# Recognizing a charged helix and its neighboring strands on a peptidase M15C domain

The site on this target, a peptidase M15C domain-containing protein from Cytophagales, posed a problem of mixed chemistry. A short helical stretch carried both positive and negative charges around a leucine, while the strands beside it presented aromatic rings and further charged groups. Covering nonpolar surface in such a place also strips water from polar atoms, which then need new partners.

Target sequence: MKTQAQLIAKFGDPYKNRLGFERKWMVFWEVPREITEAIPMIPKKIYLNYYAIVPLEDTFRELIANGLHEEIKTWDGCFNIRKKRGSSGISTHAWGIAVDLNANWNPFRGKVTWSPEFLAAWRQNGWICGADWSERSKDGMHFQWEGF

The starting design was a minibinder of 94 residues: MSKKAKKIAKKIIKKAMKGHKGKKGKLDAEPTPELVKAARESVQNFVDQLLEIKSKLSPDDLEDTAIYAYRFFVSFFGPRLKYIVYDMLKKLFQ

Predicted structure:
Amino acid sequence: MKTQAQLIAKFGDPYKNRLGFERKWMVFWEVPREITEAIPMIPKKIYLNYYAIVPLEDTFRELIANGLHEEIKTWDGCFNIRKKRGSSGISTHAWGIAVDLNANWNPFRGKVTWSPEFLAAWRQNGWICGADWSERSKDGMHFQWEGF
Amino acid sequence: MSKKAKKIAKKIIKKAMKGHKGKKGKLDAEPTPELVKAARESVQNFVDQLLEIKSKLSPDDLEDTAIYAYRFFVSFFGPRLKYIVYDMLKKLFQ
């Protein structure tokens, strides 16, 4: 898992030059129709760090191919300049490299309702899953990309 | 992003976009001169109105308001105009 310092070195501090950060790294990605038709709660446009586009698309396509996409009930966000839940560190959502799904079913420090196969698909596509974190940090809704 | 900044941005954007709501950009198309003009006018109207209340906003609220507008204008007018939108909005901080 990358440190705050490594993320700041790569992408900059999103709190210090927010417009410059967004101009450089953030894009509106038009999600392929095949994905939004199979998973209707996924927005037609996602505002995210462009480094996360390919891995997110690949992950969604794998989920669809294996019928695992049916576990997704809500899209709960991607880019948000904020601190981590339960700490003072900058959230990876602040760099646009994290997504939240099924927040009401996988609350912070709560139960994880994803199947083992669902989580394995995300891990195999290079995502760090908040479901795998320690009990004090567990965040089942959260998936973050650090494969850069 | 604060609720206050979102409320301010939405209100000013609504006023700034008057007469331009039908001029949405296309993702894969070169922007027409008419689209560029609409974008410049809309962003300039936004900047002018936000400057009128700038002294009443905290630095954080000013920045949040500008960022909300950046995302709106780039989404609406298209990504090929993001540098124009950015250049005009950054003047709020100069």

All structures and binding effects described here were inferred by computation, and none was observed in an experiment. Each mutant was made from the working design, meaning the best design up to that point, and was compared with it.

## R71E

Replacing R71 in the binder's third helix with glutamate weakened predicted binding. The arginine had formed a salt bridge with target E22 and rested against target Y47 and F79, although it also lay near the like charge of target R18. The mutant could not be placed on the target with confidence. Charge reversal probably turned attraction to E22 into repulsion, outweighing any relief near R18. The arginine was retained.

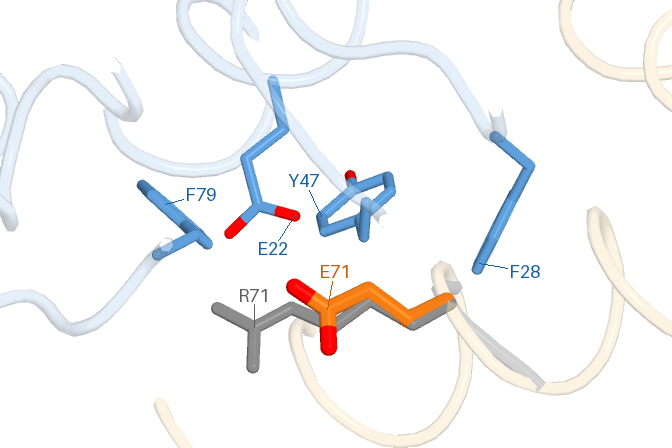
R71E, laid onto the earlier design's pose, with the old side chain in gray, the new one in orange, and target E22, F28, Y47 and F79 in blue. Here and below, any dashes link polar atoms that lie close in one sampled model; the text goes by what most predictions agree on, which may be fewer bonds.

## F93Y

The F93Y mutant, altered near the end of the fourth helix, scored about level with the working design. Phenylalanine had only grazed target L19, whereas tyrosine, with its added hydroxyl, settled against it. The fuller contact brought no clear predicted benefit, and the replacement was not kept.

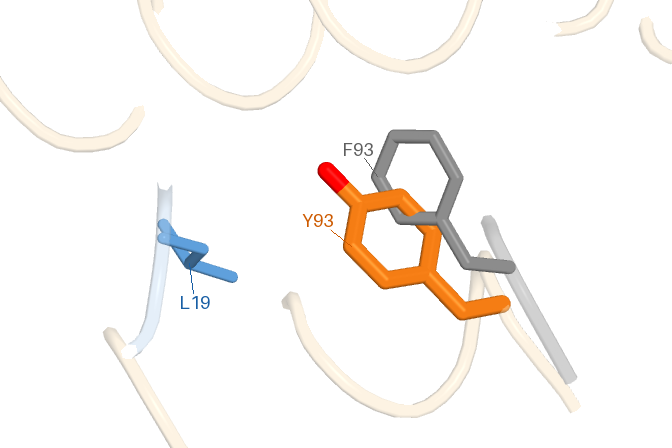
F93Y beside target L19.

## F93L

With F93L at the same position, predicted binding was stronger. Leucine touched target L19 as lightly as phenylalanine had, and elsewhere binder V74 lost its contact with target F28, so the contacts did not explain the gain. A smaller aliphatic side chain may have fitted this end of the helix better than either aromatic ring. This mutant became the working design.

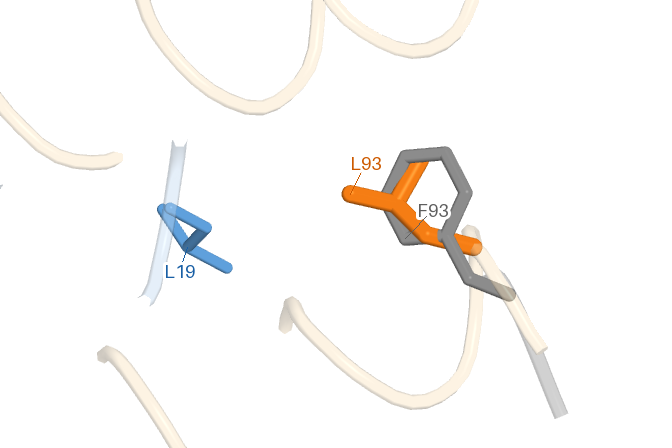
F93L with target L19.

## K82I

The K82I replacement in the fourth helix was predicted to impair binding severely. Lysine had donated a hydrogen bond to the backbone of target R23, and with isoleucine no reliable bound arrangement emerged. A short, branched hydrocarbon has neither the reach nor the donor group for that bond, which plausibly accounted for the loss. Lysine stayed.

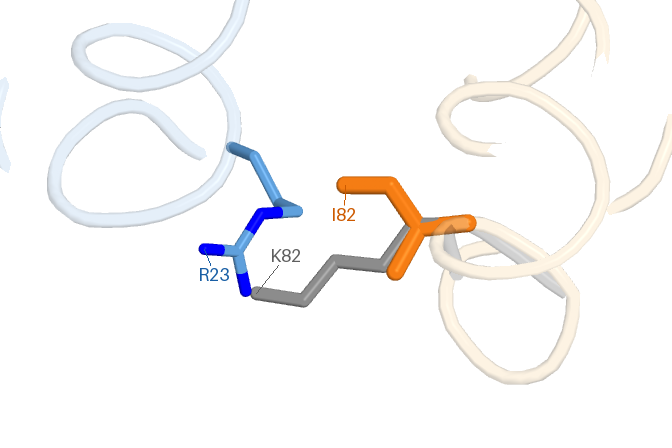
K82I, superimposed on the earlier design's pose, near target R23.

## A66V

The A66V mutant scored far above the working design. Alanine, in the third helix, had made no steady contact with the target. Valine just reached target L19, and binder V74 regained its contact with target F28. So light a touch seemed too little to explain the effect, and the added bulk may also have helped seat the helix. A66V was carried forward alongside F93L.

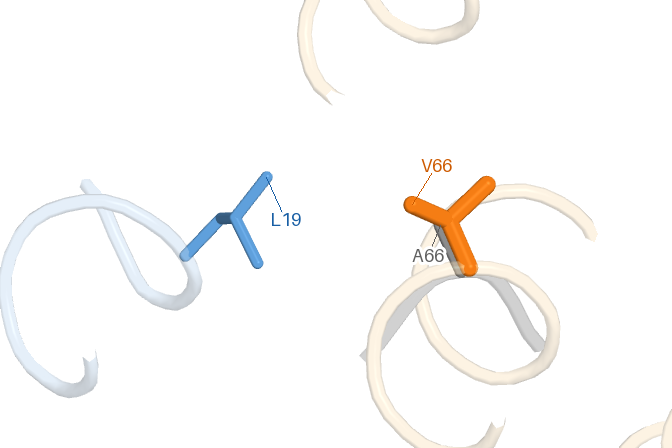
A66V next to target L19.

## M1R

M1R, in the loop at the binder's amino terminus, made the design less likely to bind, by the model. Methionine had brushed target R18, while arginine found no lasting partner on the target. An extra positive charge near R18 may have been unfavorable, although the contact evidence was thin. The replacement was dropped.

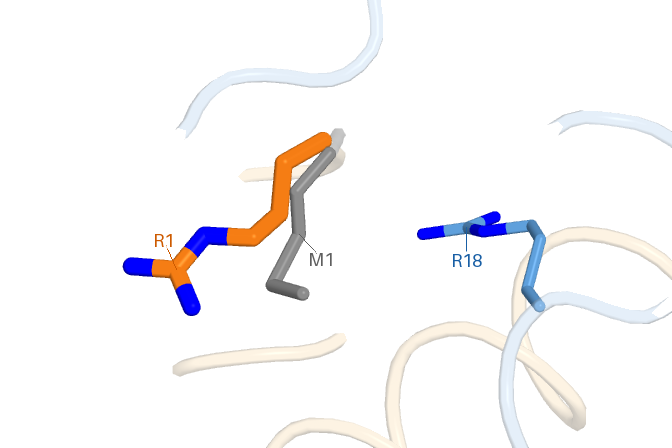
M1R and target R18.

## Y86R

Predicted binding was much weaker after the Y86R replacement in the fourth helix. The tyrosine had lain across target L19, G20 and R23, where glycine's lack of a side chain can let a ring approach the helix closely. The mutant had no dependable modelled position on the target. Arginine probably gave up that broad cover while bringing a like charge toward R23, and it was not adopted.

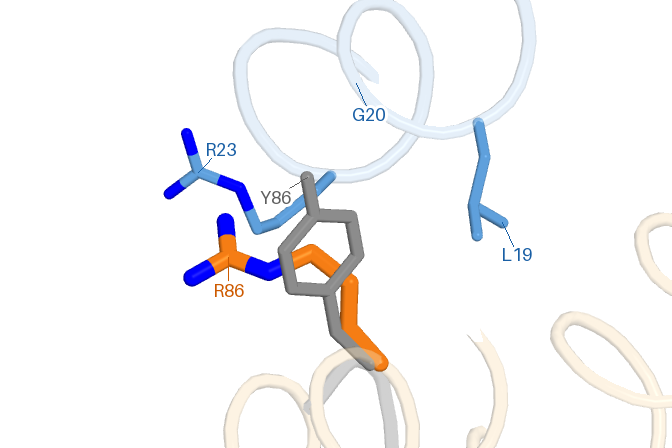
Y86R, laid onto the earlier design's pose, with target L19, G20 and R23.

## E63D

The E63D mutant scored far below the working design. From the third helix, glutamate had both leaned on target R18 and formed a salt bridge with it. With aspartate, the model could not settle on a trustworthy complex. Because aspartate keeps the charge but is one methylene shorter, the result suggested that the acid needed sufficient reach. Glutamate was retained.

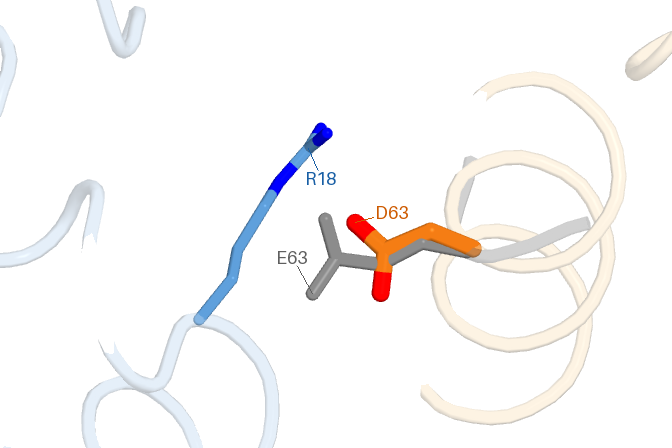
E63D with target R18.

## D64A

At the next position, D64A was predicted to impair binding greatly. Aspartate had made its own salt bridge with target R18, whereas alanine held no steady contact. The bridge from binder E63 to R18 also disappeared, as did a hydrogen bond from binder S75 to target K45. The adjacent acids therefore appeared to hold the arginine together, and D64 was kept.

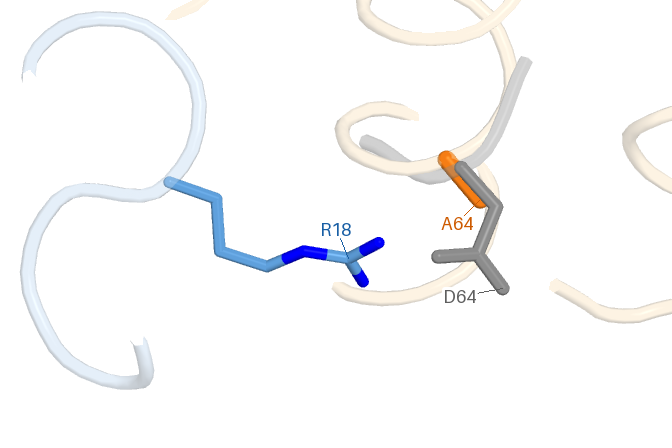
D64A near target R18.

## Y83Q

Y83Q, in the fourth helix, left predicted binding essentially unchanged. Tyrosine had rested on target R23, and glutamine hydrogen-bonded to it instead. Binder K82 also gained contact with R23 and a hydrogen bond to the backbone of target M26. These interactions may have roughly compensated for the lost ring. The working design kept its tyrosine.

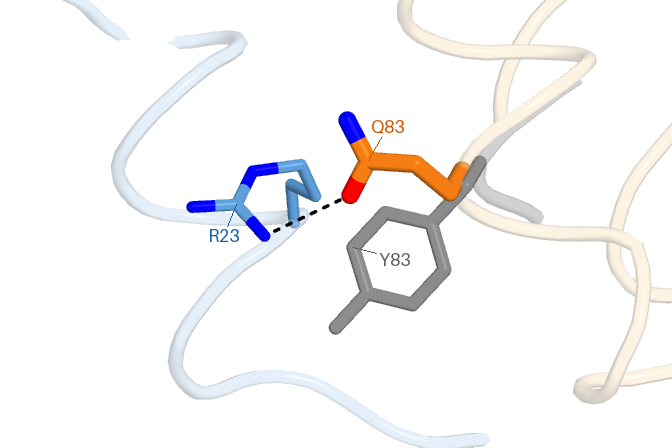
Y83Q beside target R23.

## S75Y

By the model, the S75Y mutant was about as likely to bind as the working design. Serine, in the third helix, had touched target F28 and hydrogen-bonded to target K45. Tyrosine lay against both residues but lacked the hydrogen bonding. The exchange of polar bonds for surface contact seemed an even one, and serine remained.

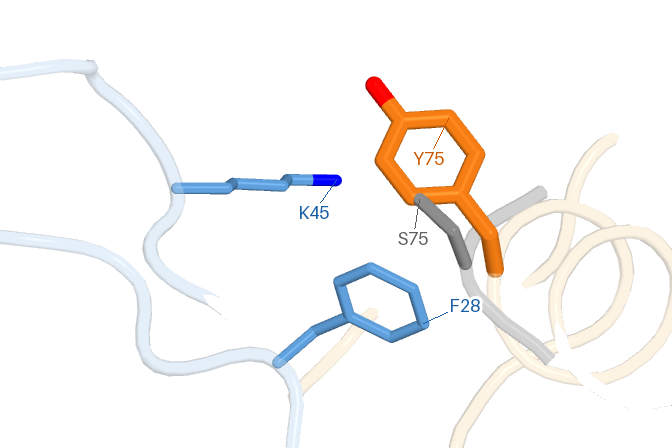
S75Y with target F28 and K45.

## Y70V

Predicted binding fell sharply with Y70V in the third helix. Tyrosine had spanned target L19 and R23, while the valine mutant yielded no convincing bound structure. An aromatic ring can cover both a leucine and the hydrocarbon part of an arginine, and valine was probably too short to do so. The replacement was set aside.

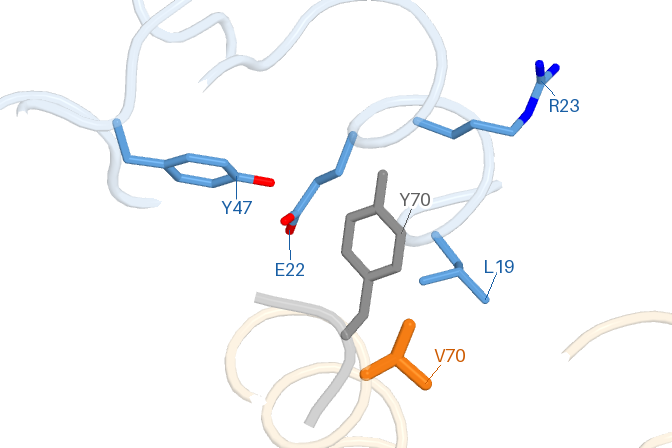
Y70V, overlaid on the earlier design's pose, with target L19, E22, R23 and Y47.

## L93F

L93F, which restored the original phenylalanine with V66 now present, scored below the working design. In this background both side chains sat against target L19, but the mutant lost the salt bridge between binder E63 and target R18. The larger ring may have shifted the neighboring interface. The outcome agreed with the earlier comparison at this position, and leucine stayed.

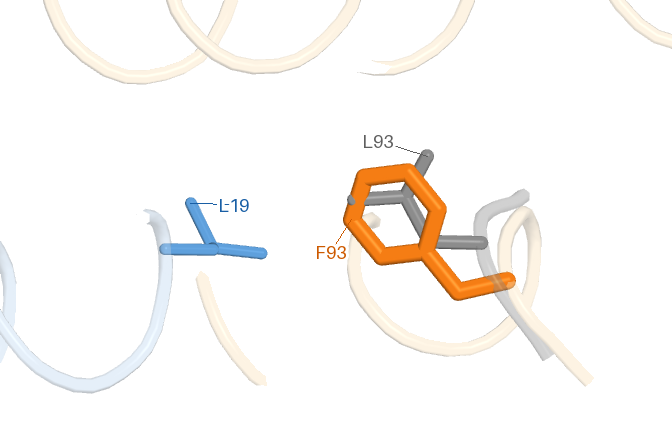
L93F next to target L19.

## V66M

The model rated the V66M mutant far less likely to bind. Methionine, like valine, only skimmed target L19, but binder L93 lost its packing against that leucine and binder S75 lost a hydrogen bond to target K45. Together with A66V, this suggested a narrow steric preference, with alanine too small and methionine too long. Valine was retained.

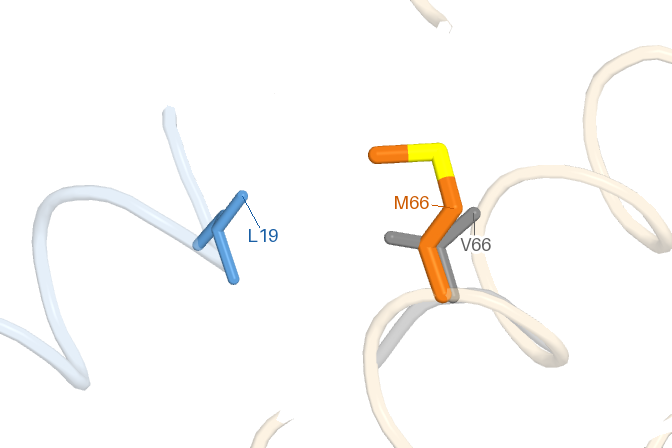
V66M and target L19.

## P79N

P79N, in the fourth helix, was predicted to improve binding greatly. Proline had made no steady target contact, whereas asparagine lay against target V27 and hydrogen-bonded to the backbone of target F28. Binder L27, in a loop, gained contacts with target F28 and K45. Binder K82 came to rest on target R23, while binder Y70 lost its contact with that residue.

The new amide probably supplied a partner for exposed backbone on the target strand. Removing proline's conformational constraint may also have helped, and this mutant could not separate the two effects. The replacement was carried forward.

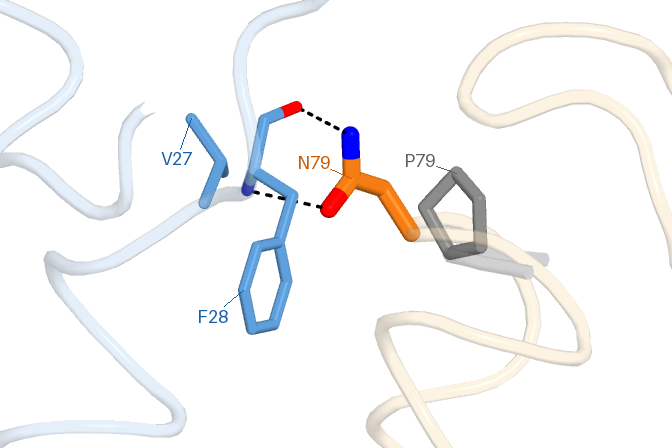
P79N with target V27 and F28.

## The design combining A66V, P79N and F93L

The best design of the series carried A66V, P79N and F93L. Its predicted binding was far stronger than that of the starting design, and its interface was modelled with confidence.

Final sequence: MSKKAKKIAKKIIKKAMKGHKGKKGKLDAEPTPELVKAARESVQNFVDQLLEIKSKLSPDDLEDTVIYAYRFFVSFFGNRLKYIVYDMLKKLLQ

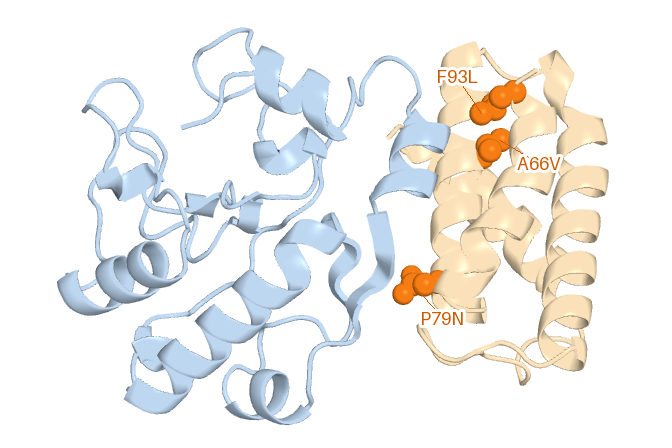
The whole final complex, with the target in pale blue, the binder in pale orange, and the side chains changed by A66V, P79N and F93L as orange spheres.

## What the predictions favored

Against the target helix, the predictions favored complementary charges with suitable reach: binder E63 and D64 for target R18, and binder R71 for target E22. They also favored broad aromatic side chains, binder Y70 and Y86, over the patch around target L19. Near that leucine, moderately sized aliphatic residues did best, with valine at binder position 66 and leucine at 93.

For the target backbone, the model preferred hydrogen-bonding side chains, with binder N79 reaching F28 and binder K82 reaching R23 and M26. Binder L27, V74 and S75 covered target F28, although the first two were never varied. Binder positions 75 and 83 each tolerated the one exchange tried between polar bonding and ring contact.

The predictions argued against shortening the binder's acid at 63 or removing the one at 64, reversing the charge at 71, giving up the ring at 70 or the donor at 82, and placing arginine at 1 or 86. They also disfavored the extra bulk of methionine at 66 or an aromatic ring at 93, where fit appeared to matter more than added nonpolar surface.